The target is ribonuclease P protein component 2, from Archaea.

Target sequence: MILPSSRHKKRYIYFEVISDEKVFKDEVKKGIYDTALRFLGEDGFSKAGIQIVNDNIIRVDSQYKDTMIAVLSLVRRIGEKQIVINTLKTSGSIKKLAKNEVLKKDGKRFSQ

Starting nanobody, numbered sequentially along the chain: EVQLVESGGGLVQAGGSLRLSCVASGIIVETSPLAWYRQPPGNERDWVATIAFNETRVADSVKGRFTVSRDNAKNTLYLQMNSLEPEDTATYYCWDLPRPIWGQGTLVTVSS

This is the structural model for those sequences.
Amino acid sequence: MILPSSRHKKRYIYFEVISDEKVFKDEVKKGIYDTALRFLGEDGFSKAGIQIVNDNIIRVDSQYKDTMIAVLSLVRRIGEKQIVINTLKTSGSIKKLAKNEVLKKDGKRFSQ
Amino acid sequence: EVQLVESGGGLVQAGGSLRLSCVASGIIVETSPLAWYRQPPGNERDWVATIAFNETRVADSVKGRFTVSRDNAKNTLYLQMNSLEPEDTATYYCWDLPRPIWGQGTLVTVSS
């Protein structure tokens, strides 16, 4: 028998923030969490298990990986500043993302 | 119970157009944050588009070619696909962001 907590695999999403203006990492983090809460509701937000790690990597419950990519597409404004969040790669391994983050130059999407 | 049923897929020549439908029950399409995804043969699902209230976003790979819309009276979400390319070949899914439940999808095959 697999315990519920051990059945919930994690996925990591590597993203970039594009803006004409300087935006601070804490502002981006807050914007992502606020947008996720707004569109997922409290129940969905709790189940998604969102944790922003390494400033440009989000960890989520694997069932919510695709949901989170859609949520990121809806983060368009931080205060008065316009932004775009692009998902560059996803992986079940944070080590794999950290290695590839240095080498990624052309915006190519990676499938897992 | 939420149900999303995709339809409208088929075989189409490169350069052609196709409109996919997603008929919903158990949610109100007008107010629900919804997305389109696709799964190319042998690959992971990719995000295609998101619609939430007055906001629509599409992936860079389909920008200018794909458009998301709704018919609220029919509780239906649409994906209009123009200038289709062989790499658009995939099973297409609609998705209710808070509820990560996949339907059967609808297959689109683009021949060169």

Nothing here was measured: every structure and outcome is a computed prediction.

## Mutant 1: A35D/A59G

The starting design is the first incumbent, the one to beat. Its Ala35 grazes the target's Ala70, and its Ala59 makes no steady contact. Is A35D/A59G predicted to bind better, worse or equally well?

Result: Much worse. No reliable pose emerges. Burying a charge near Ala70 could be costly, and glycine could loosen CDR2, but the effects can't be separated.

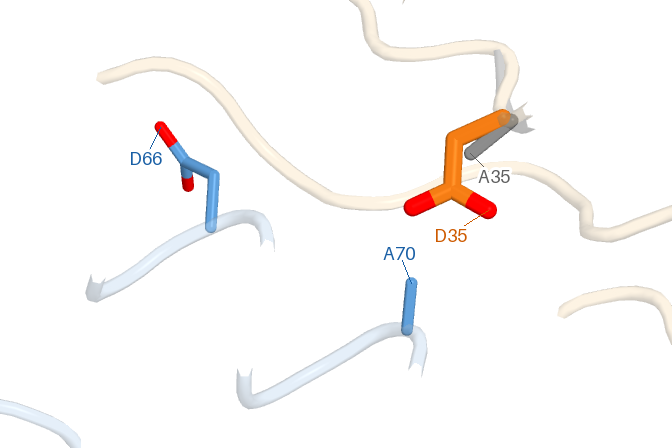
A35D overlaid on the incumbent's pose near Asp66 and Ala70, with the old side chain gray, the new one orange and target residues blue. Dashes in these pictures mark polar contacts in a single prediction; the text goes by what most predictions agree on, which may be fewer bonds.

## Mutant 2: E30R/T56S

Neither Glu30 in CDR1 nor Thr56 in CDR2 steadily touches the target. Is E30R/T56S expected to bind more tightly than the incumbent?

Result: Yes, and it becomes the incumbent. Arg30 makes no steady contact, but Ser56's backbone hydrogen-bonds to the target's Arg76. The binder's Arg57 leaves Arg76 and hydrogen-bonds to the target's Asn86 and Ile85 backbone. Separating like charges may help, though neither mutation can be credited alone.

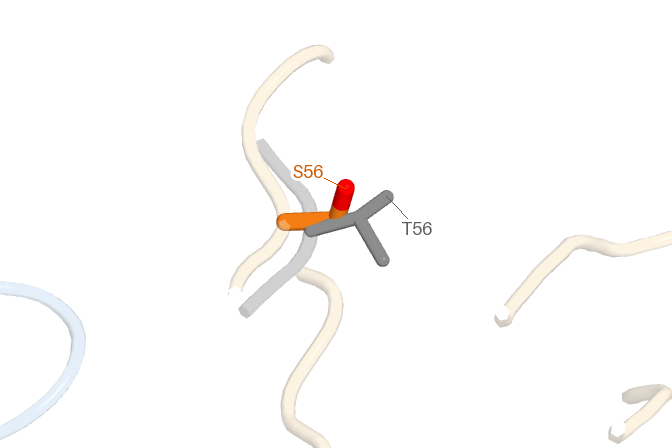
T56S, with no target residue close enough to draw.

## Mutant 3: L97S

Leu97 in CDR3 packs against the target's Thr67 and Ala70, and its backbone hydrogen-bonds to Thr67. Would L97S be positive, negative or null for predicted affinity?

Result: Strongly negative, most likely. The complex has no dependable pose. Serine is probably too small and polar to replace leucine against this helix.

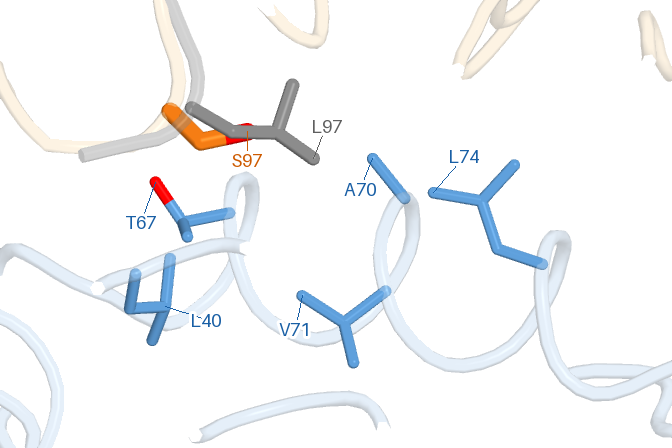
L97S overlaid on the incumbent's pose, among the target's Leu40, Thr67, Ala70, Val71 and Leu74.

## Mutant 4: P98M

Pro98 in CDR3 rests against the target's Leu40. Should P98M make a better, worse or equivalent binder?

Result: A far worse one, by prediction. Methionine still reaches Leu40, but the binder's Pro100 loses the target's Tyr64. Proline restricts the backbone, so it may be holding the loop in shape.

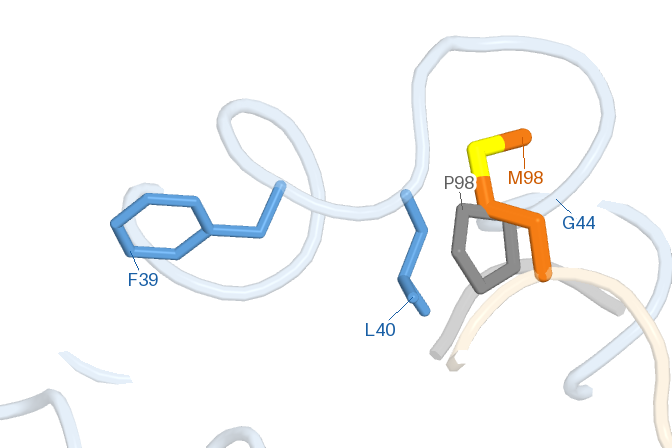
P98M beside the target's Phe39, Leu40 and Gly44.

## Mutant 5: P100Y

Pro100, further along CDR3, lies against the target's Gln63 and Tyr64. Does P100Y tighten modelled binding?

Result: No, it weakens it greatly. Tyrosine keeps that packing and hydrogen-bonds to Gln63's backbone, while the binder's Glu44 gains a salt bridge with the target's Lys65. But the binder loses Leu97's hydrogen bond and Trp102's packing on the target's Asp66, suggesting that the larger ring displaces CDR3.

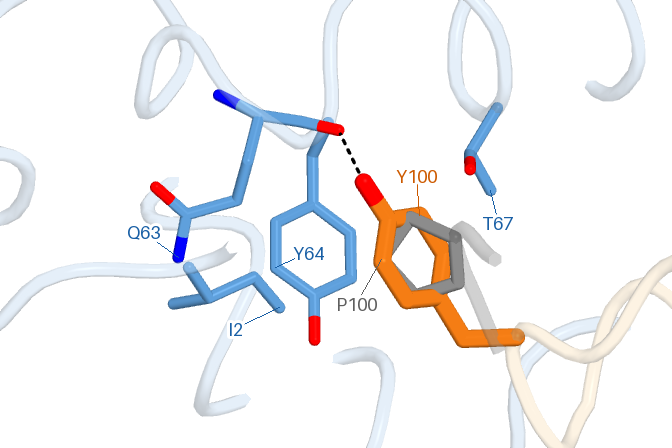
P100Y with the target's Ile2, Gln63, Tyr64 and Thr67.

## Mutant 6: L97F

L97F puts an aromatic ring where the binder's leucine meets the target's Thr67 and Ala70. How does it rate for computed affinity?

Result: Very negative, most likely. No convincing pose is found. Hydrophobicity alone seems insufficient, and a flat ring may not fit leucine's space.

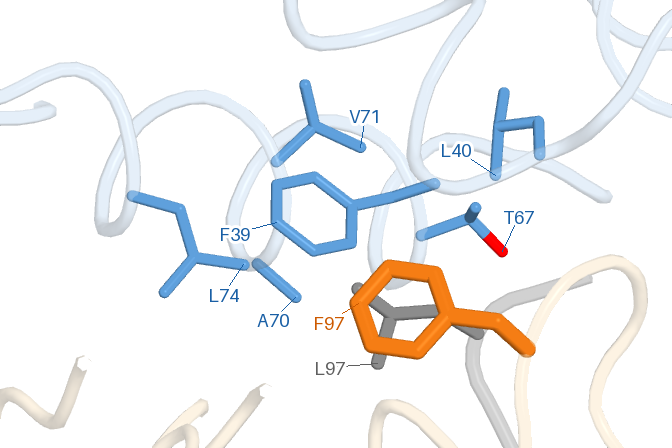
L97F among the target's Phe39, Leu40, Thr67, Ala70, Val71 and Leu74.

## Mutant 7: P33N/L97Y

Pro33 in CDR1 packs against the target's Phe39, and Leu97 against its Thr67 and Ala70. Is P33N/L97Y predicted to be better, worse or equivalent?

Result: Far worse, with no trustworthy pose. Tyrosine may share phenylalanine's problem, and asparagine is a polar partner for Phe39, but either could be responsible.

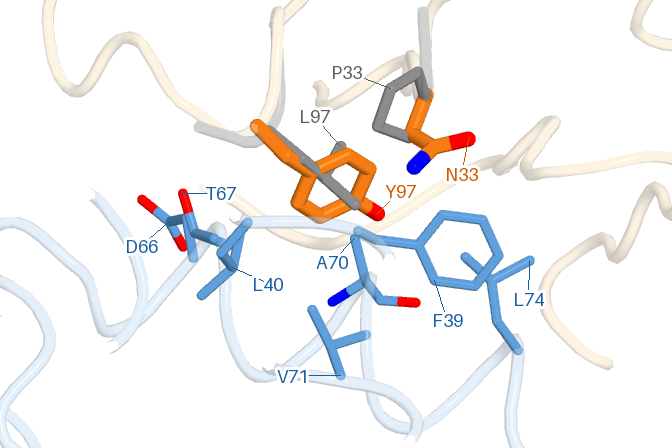
P33N/L97Y overlaid on the incumbent's pose, near the target's Phe39, Leu40, Thr67 and Ala70.

## Mutant 8: F53D

Phe53 in CDR2 packs against the target's Phe39. Is F53D expected to bind more tightly than the incumbent?

Result: Yes, and it takes over as incumbent. Aspartate still touches Phe39 and adds a salt bridge with the target's Arg38, although the binder's Ser56 loses its hydrogen bond. Complementing the positive charge appears to be worth more here than an aromatic ring.

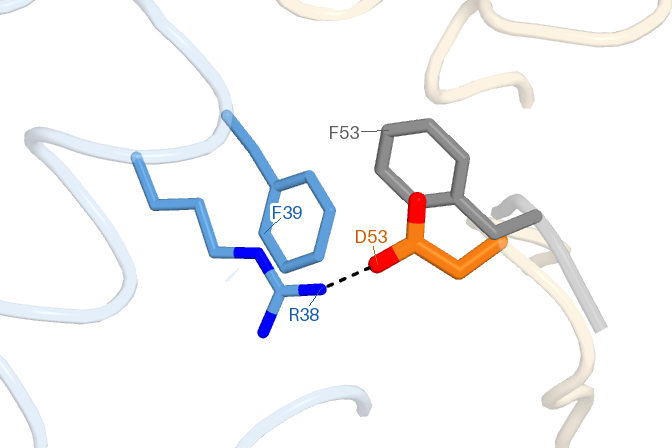
F53D next to the target's Arg38 and Phe39.

## Mutant 9: P98V

P98V replaces the binder's proline on the target's Leu40 with a small branched side chain. Is the predicted effect on affinity positive, negative or null?

Result: Negative, most likely. Valine loses Leu40 and only brushes the target's Phe39, and the binder's Leu97 loses its hydrogen bond. A salt bridge from the binder's Glu55 to the target's Arg76 doesn't compensate. Again, the loop seems to need proline's shape.

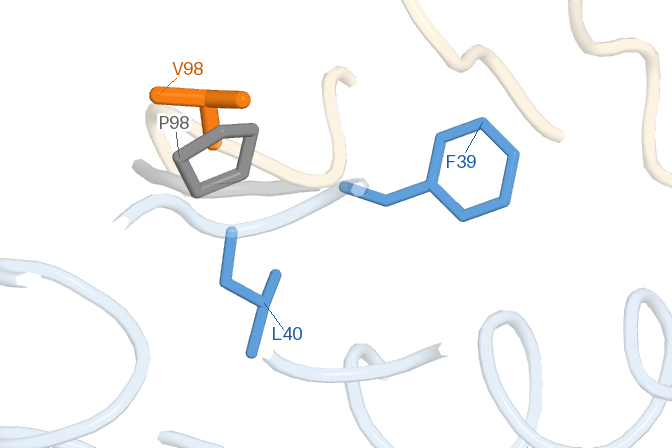
P98V near the target's Phe39 and Leu40.

## Mutant 10: A52W

Ala52 in CDR2 nestles against the target's Phe39 and Leu74. Does A52W model as a better, worse or equivalent binder?

Result: Much worse. Tryptophan contacts Arg38 and Phe39 on the target but loses Leu74. The binder's Asp53 loses its salt bridge and packing, and Leu97 its hydrogen bond, though Glu44 pairs with the target's Lys65. The bulk probably forces the binder out of position.

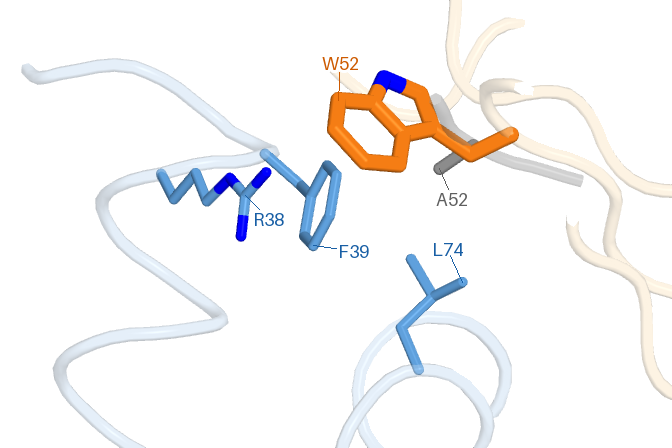
A52W with the target's Arg38, Phe39 and Leu74.

## Mutant 11: L97I/P100L

In CDR3, Leu97 contacts the target's Thr67 and Ala70, and Pro100 its Gln63 and Tyr64. Would L97I/P100L strengthen predicted binding?

Result: No, binding is weaker. Ile97 keeps only Ala70, and Leu100 trades Gln63 for Thr67. The binder's Trp47, Asp53 and Pro98 also lose packing. Even these hydrophobic replacements seem to shift the fit, though the blame can't be divided.

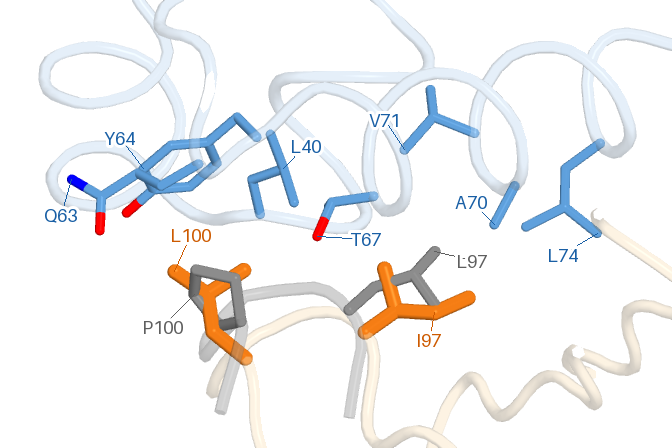
L97I/P100L near the target's Gln63, Tyr64, Thr67 and Ala70.

## Mutant 12: L97W

L97W brings the largest side chain to the binder's contact with the target's Thr67 and Ala70. Is it positive, negative or null for expected affinity?

Result: Heavily negative, most likely. No credible pose results, consistent with a space that can't accommodate aromatic rings.

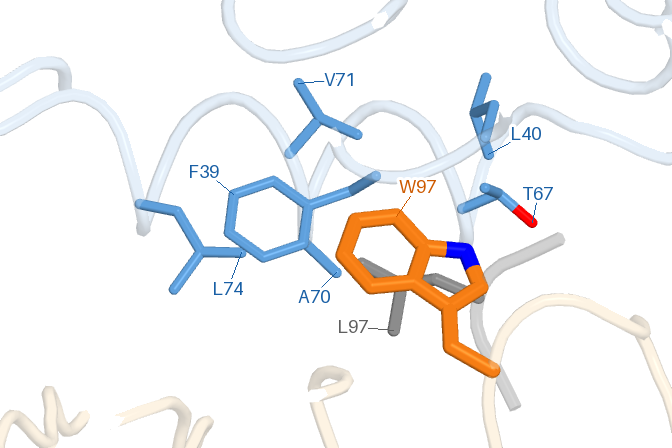
L97W amid the target's Phe39, Leu40, Thr67, Ala70, Val71 and Leu74.

## Mutant 13: L97Q

L97Q offers the target's Thr67 and Ala70 a polar side chain of roughly leucine's size. Is the predicted binder better, worse or equivalent?

Result: Far worse. Its placement on the target is uncertain. Taken with the other substitutions, this suggests that position 97 needs both leucine's shape and its nonpolar character.

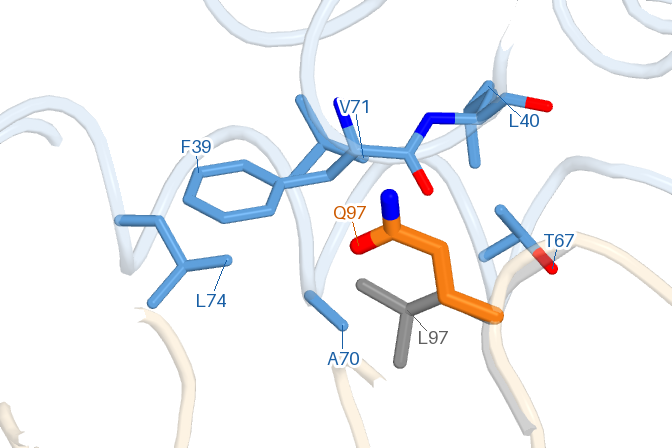
L97Q overlaid on the incumbent's pose, near the target's Leu40, Thr67, Ala70 and Val71.

## Mutant 14: P98D

P98D introduces a negative charge where the binder's proline touches the target's Leu40. Is tighter binding predicted?

Result: No, much weaker. Aspartate only skims the target's Phe39 and Leu40, and a new hydrogen bond from the binder's Asp60 to the target's Asn86 is no rescue. The likely costs are lost rigidity and a charge facing nonpolar residues.

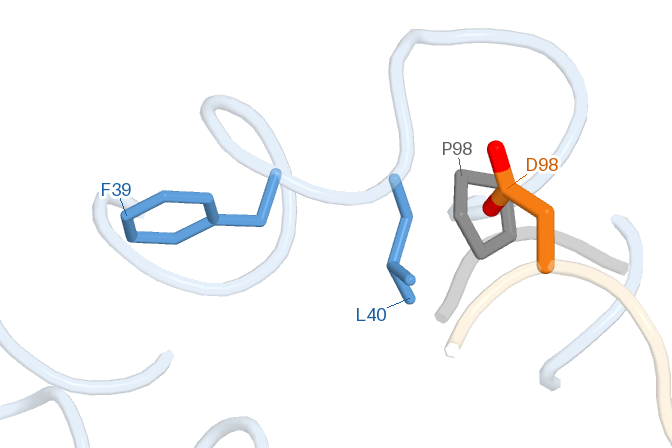
P98D beside the target's Phe39 and Leu40.

## Mutant 15: P33I

The binder's Pro33 sits against the target's Phe39. How does P33I rate for modelled affinity?

Result: Strongly negative, most likely. Isoleucine keeps Phe39, but the binder's Ala52 and Asp53 lose it, and Trp95 loses its hydrogen bond to the target's Thr67. The binder's Arg45 gains a salt bridge with the target's Asp66. The larger side chain may crowd out its neighbors.

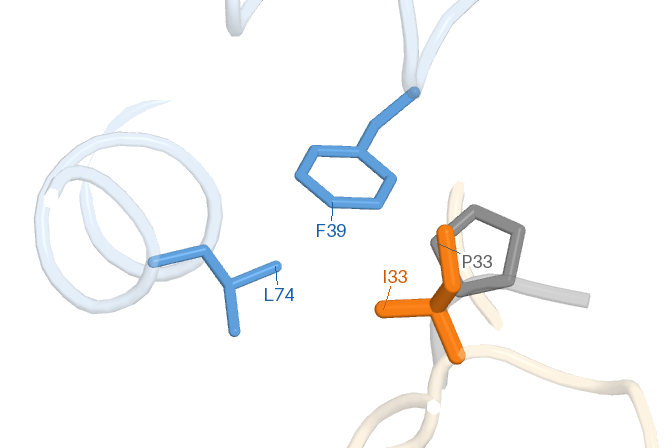
P33I with the target's Phe39 and Leu74.

## Mutant 16: R57E/P98L

Arg57 in CDR2 packs against the target's Ser73 and hydrogen-bonds to its Asn86 and Ile85 backbone, while Pro98 touches its Leu40. Should R57E/P98L bind better, worse or equally well?

Result: Worse, by prediction. Glu57 gives up those hydrogen bonds but keeps Ser73 and forms a salt bridge with the target's Arg76. Leu98 retains Leu40. Earlier results make the lost proline a suspect, but glutamate's own effect is unknown.

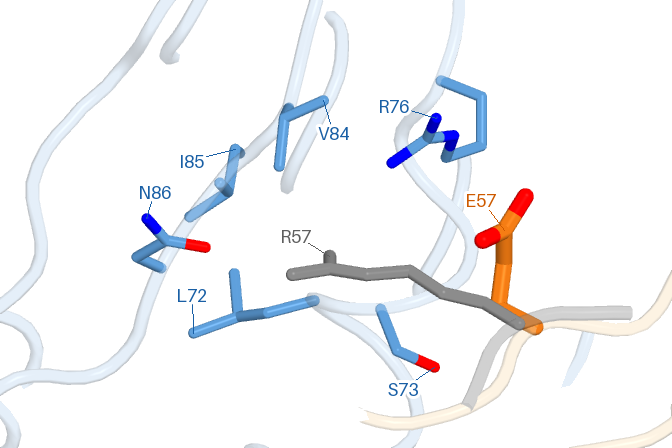
R57E near the target's Ser73, Arg76, Ile85 and Asn86.

## Mutant 17: P33L

P33L places leucine at the binder's contact with the target's Phe39. Is it expected to bind more tightly than the incumbent?

Result: No, far more weakly. Leucine touches Phe39, but the binder's Asp53 no longer does, and Ala52 loses the target's Leu74. The binder's Trp95 swaps its hydrogen bond to Thr67 for packing on Asp66. As with isoleucine, extra bulk seems to disturb a close fit.

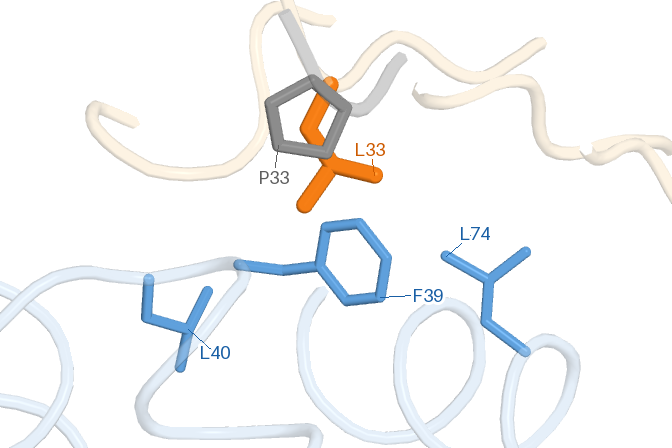
P33L beside the target's Phe39, Leu40 and Leu74.

## Mutant 18: R57H

The binder's Arg57 contacts the target's Ser73, Ile85 and Asn86. Is R57H positive, negative or null for predicted affinity?

Result: Positive, most likely, and it becomes the incumbent. Histidine drops those contacts and packs against the target's Arg76. A mostly neutral ring may suit that positive neighbor, though the contacts alone don't explain the gain.

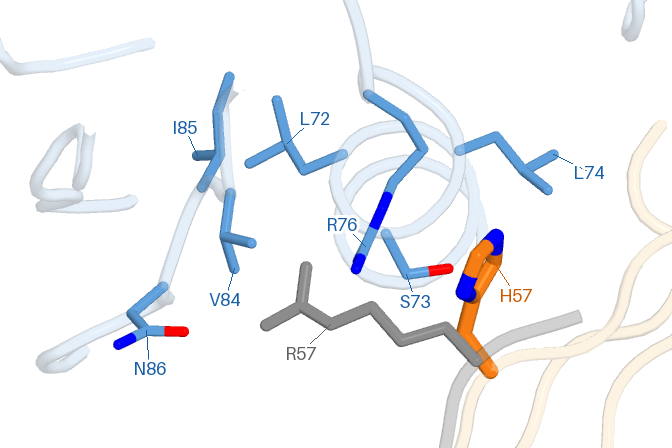
R57H near the target's Ser73, Arg76, Ile85 and Asn86.

## What the target wants

The best design carries E30R/F53D/T56S/R57H. It has a confidently modelled interface and is predicted to bind far better than the start.

Final sequence: EVQLVESGGGLVQAGGSLRLSCVASGIIVRTSPLAWYRQPPGNERDWVATIADNESHVADSVKGRFTVSRDNAKNTLYLQMNSLEPEDTATYYCWDLPRPIWGQGTLVTVSS

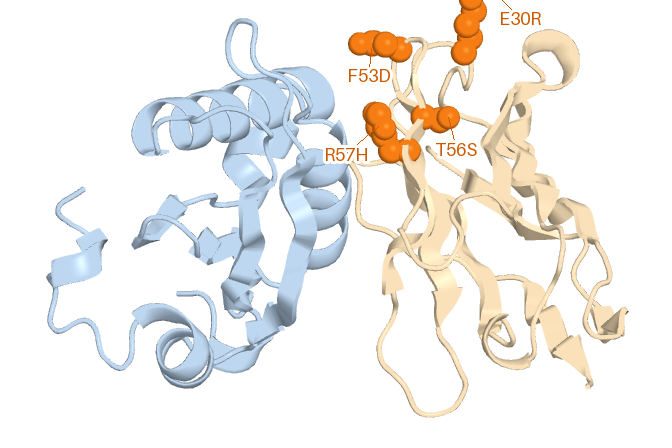
The final complex, with the target pale blue, the binder pale orange and side chains that differ from the start as orange spheres.

The predictions favor a close-fitting, largely nonpolar core. The binder needs compact Pro33 and Ala52 against the target's Phe39, and Leu97 against its Thr67 and Ala70. Pro98 and Pro100 meet the target's Leu40 and Tyr64 and probably shape CDR3. The binder's Tyr37, Trp47, Thr50, Trp95 and Trp102 also engage the target's helix from Asp66 to Leu74, but were never varied.

Around that core, the predictions favor side chains suited to the target's arginines: aspartate at binder position 53 for Arg38, and histidine at 57 beside Arg76. Arg30 and Ser56 are supported only as a pair.

They disfavor added bulk at binder positions 33 and 52, every tested replacement for Leu97, and giving up the CDR3 prolines. Avoid gaining a salt bridge or hydrogen bond at the expense of the core's fit.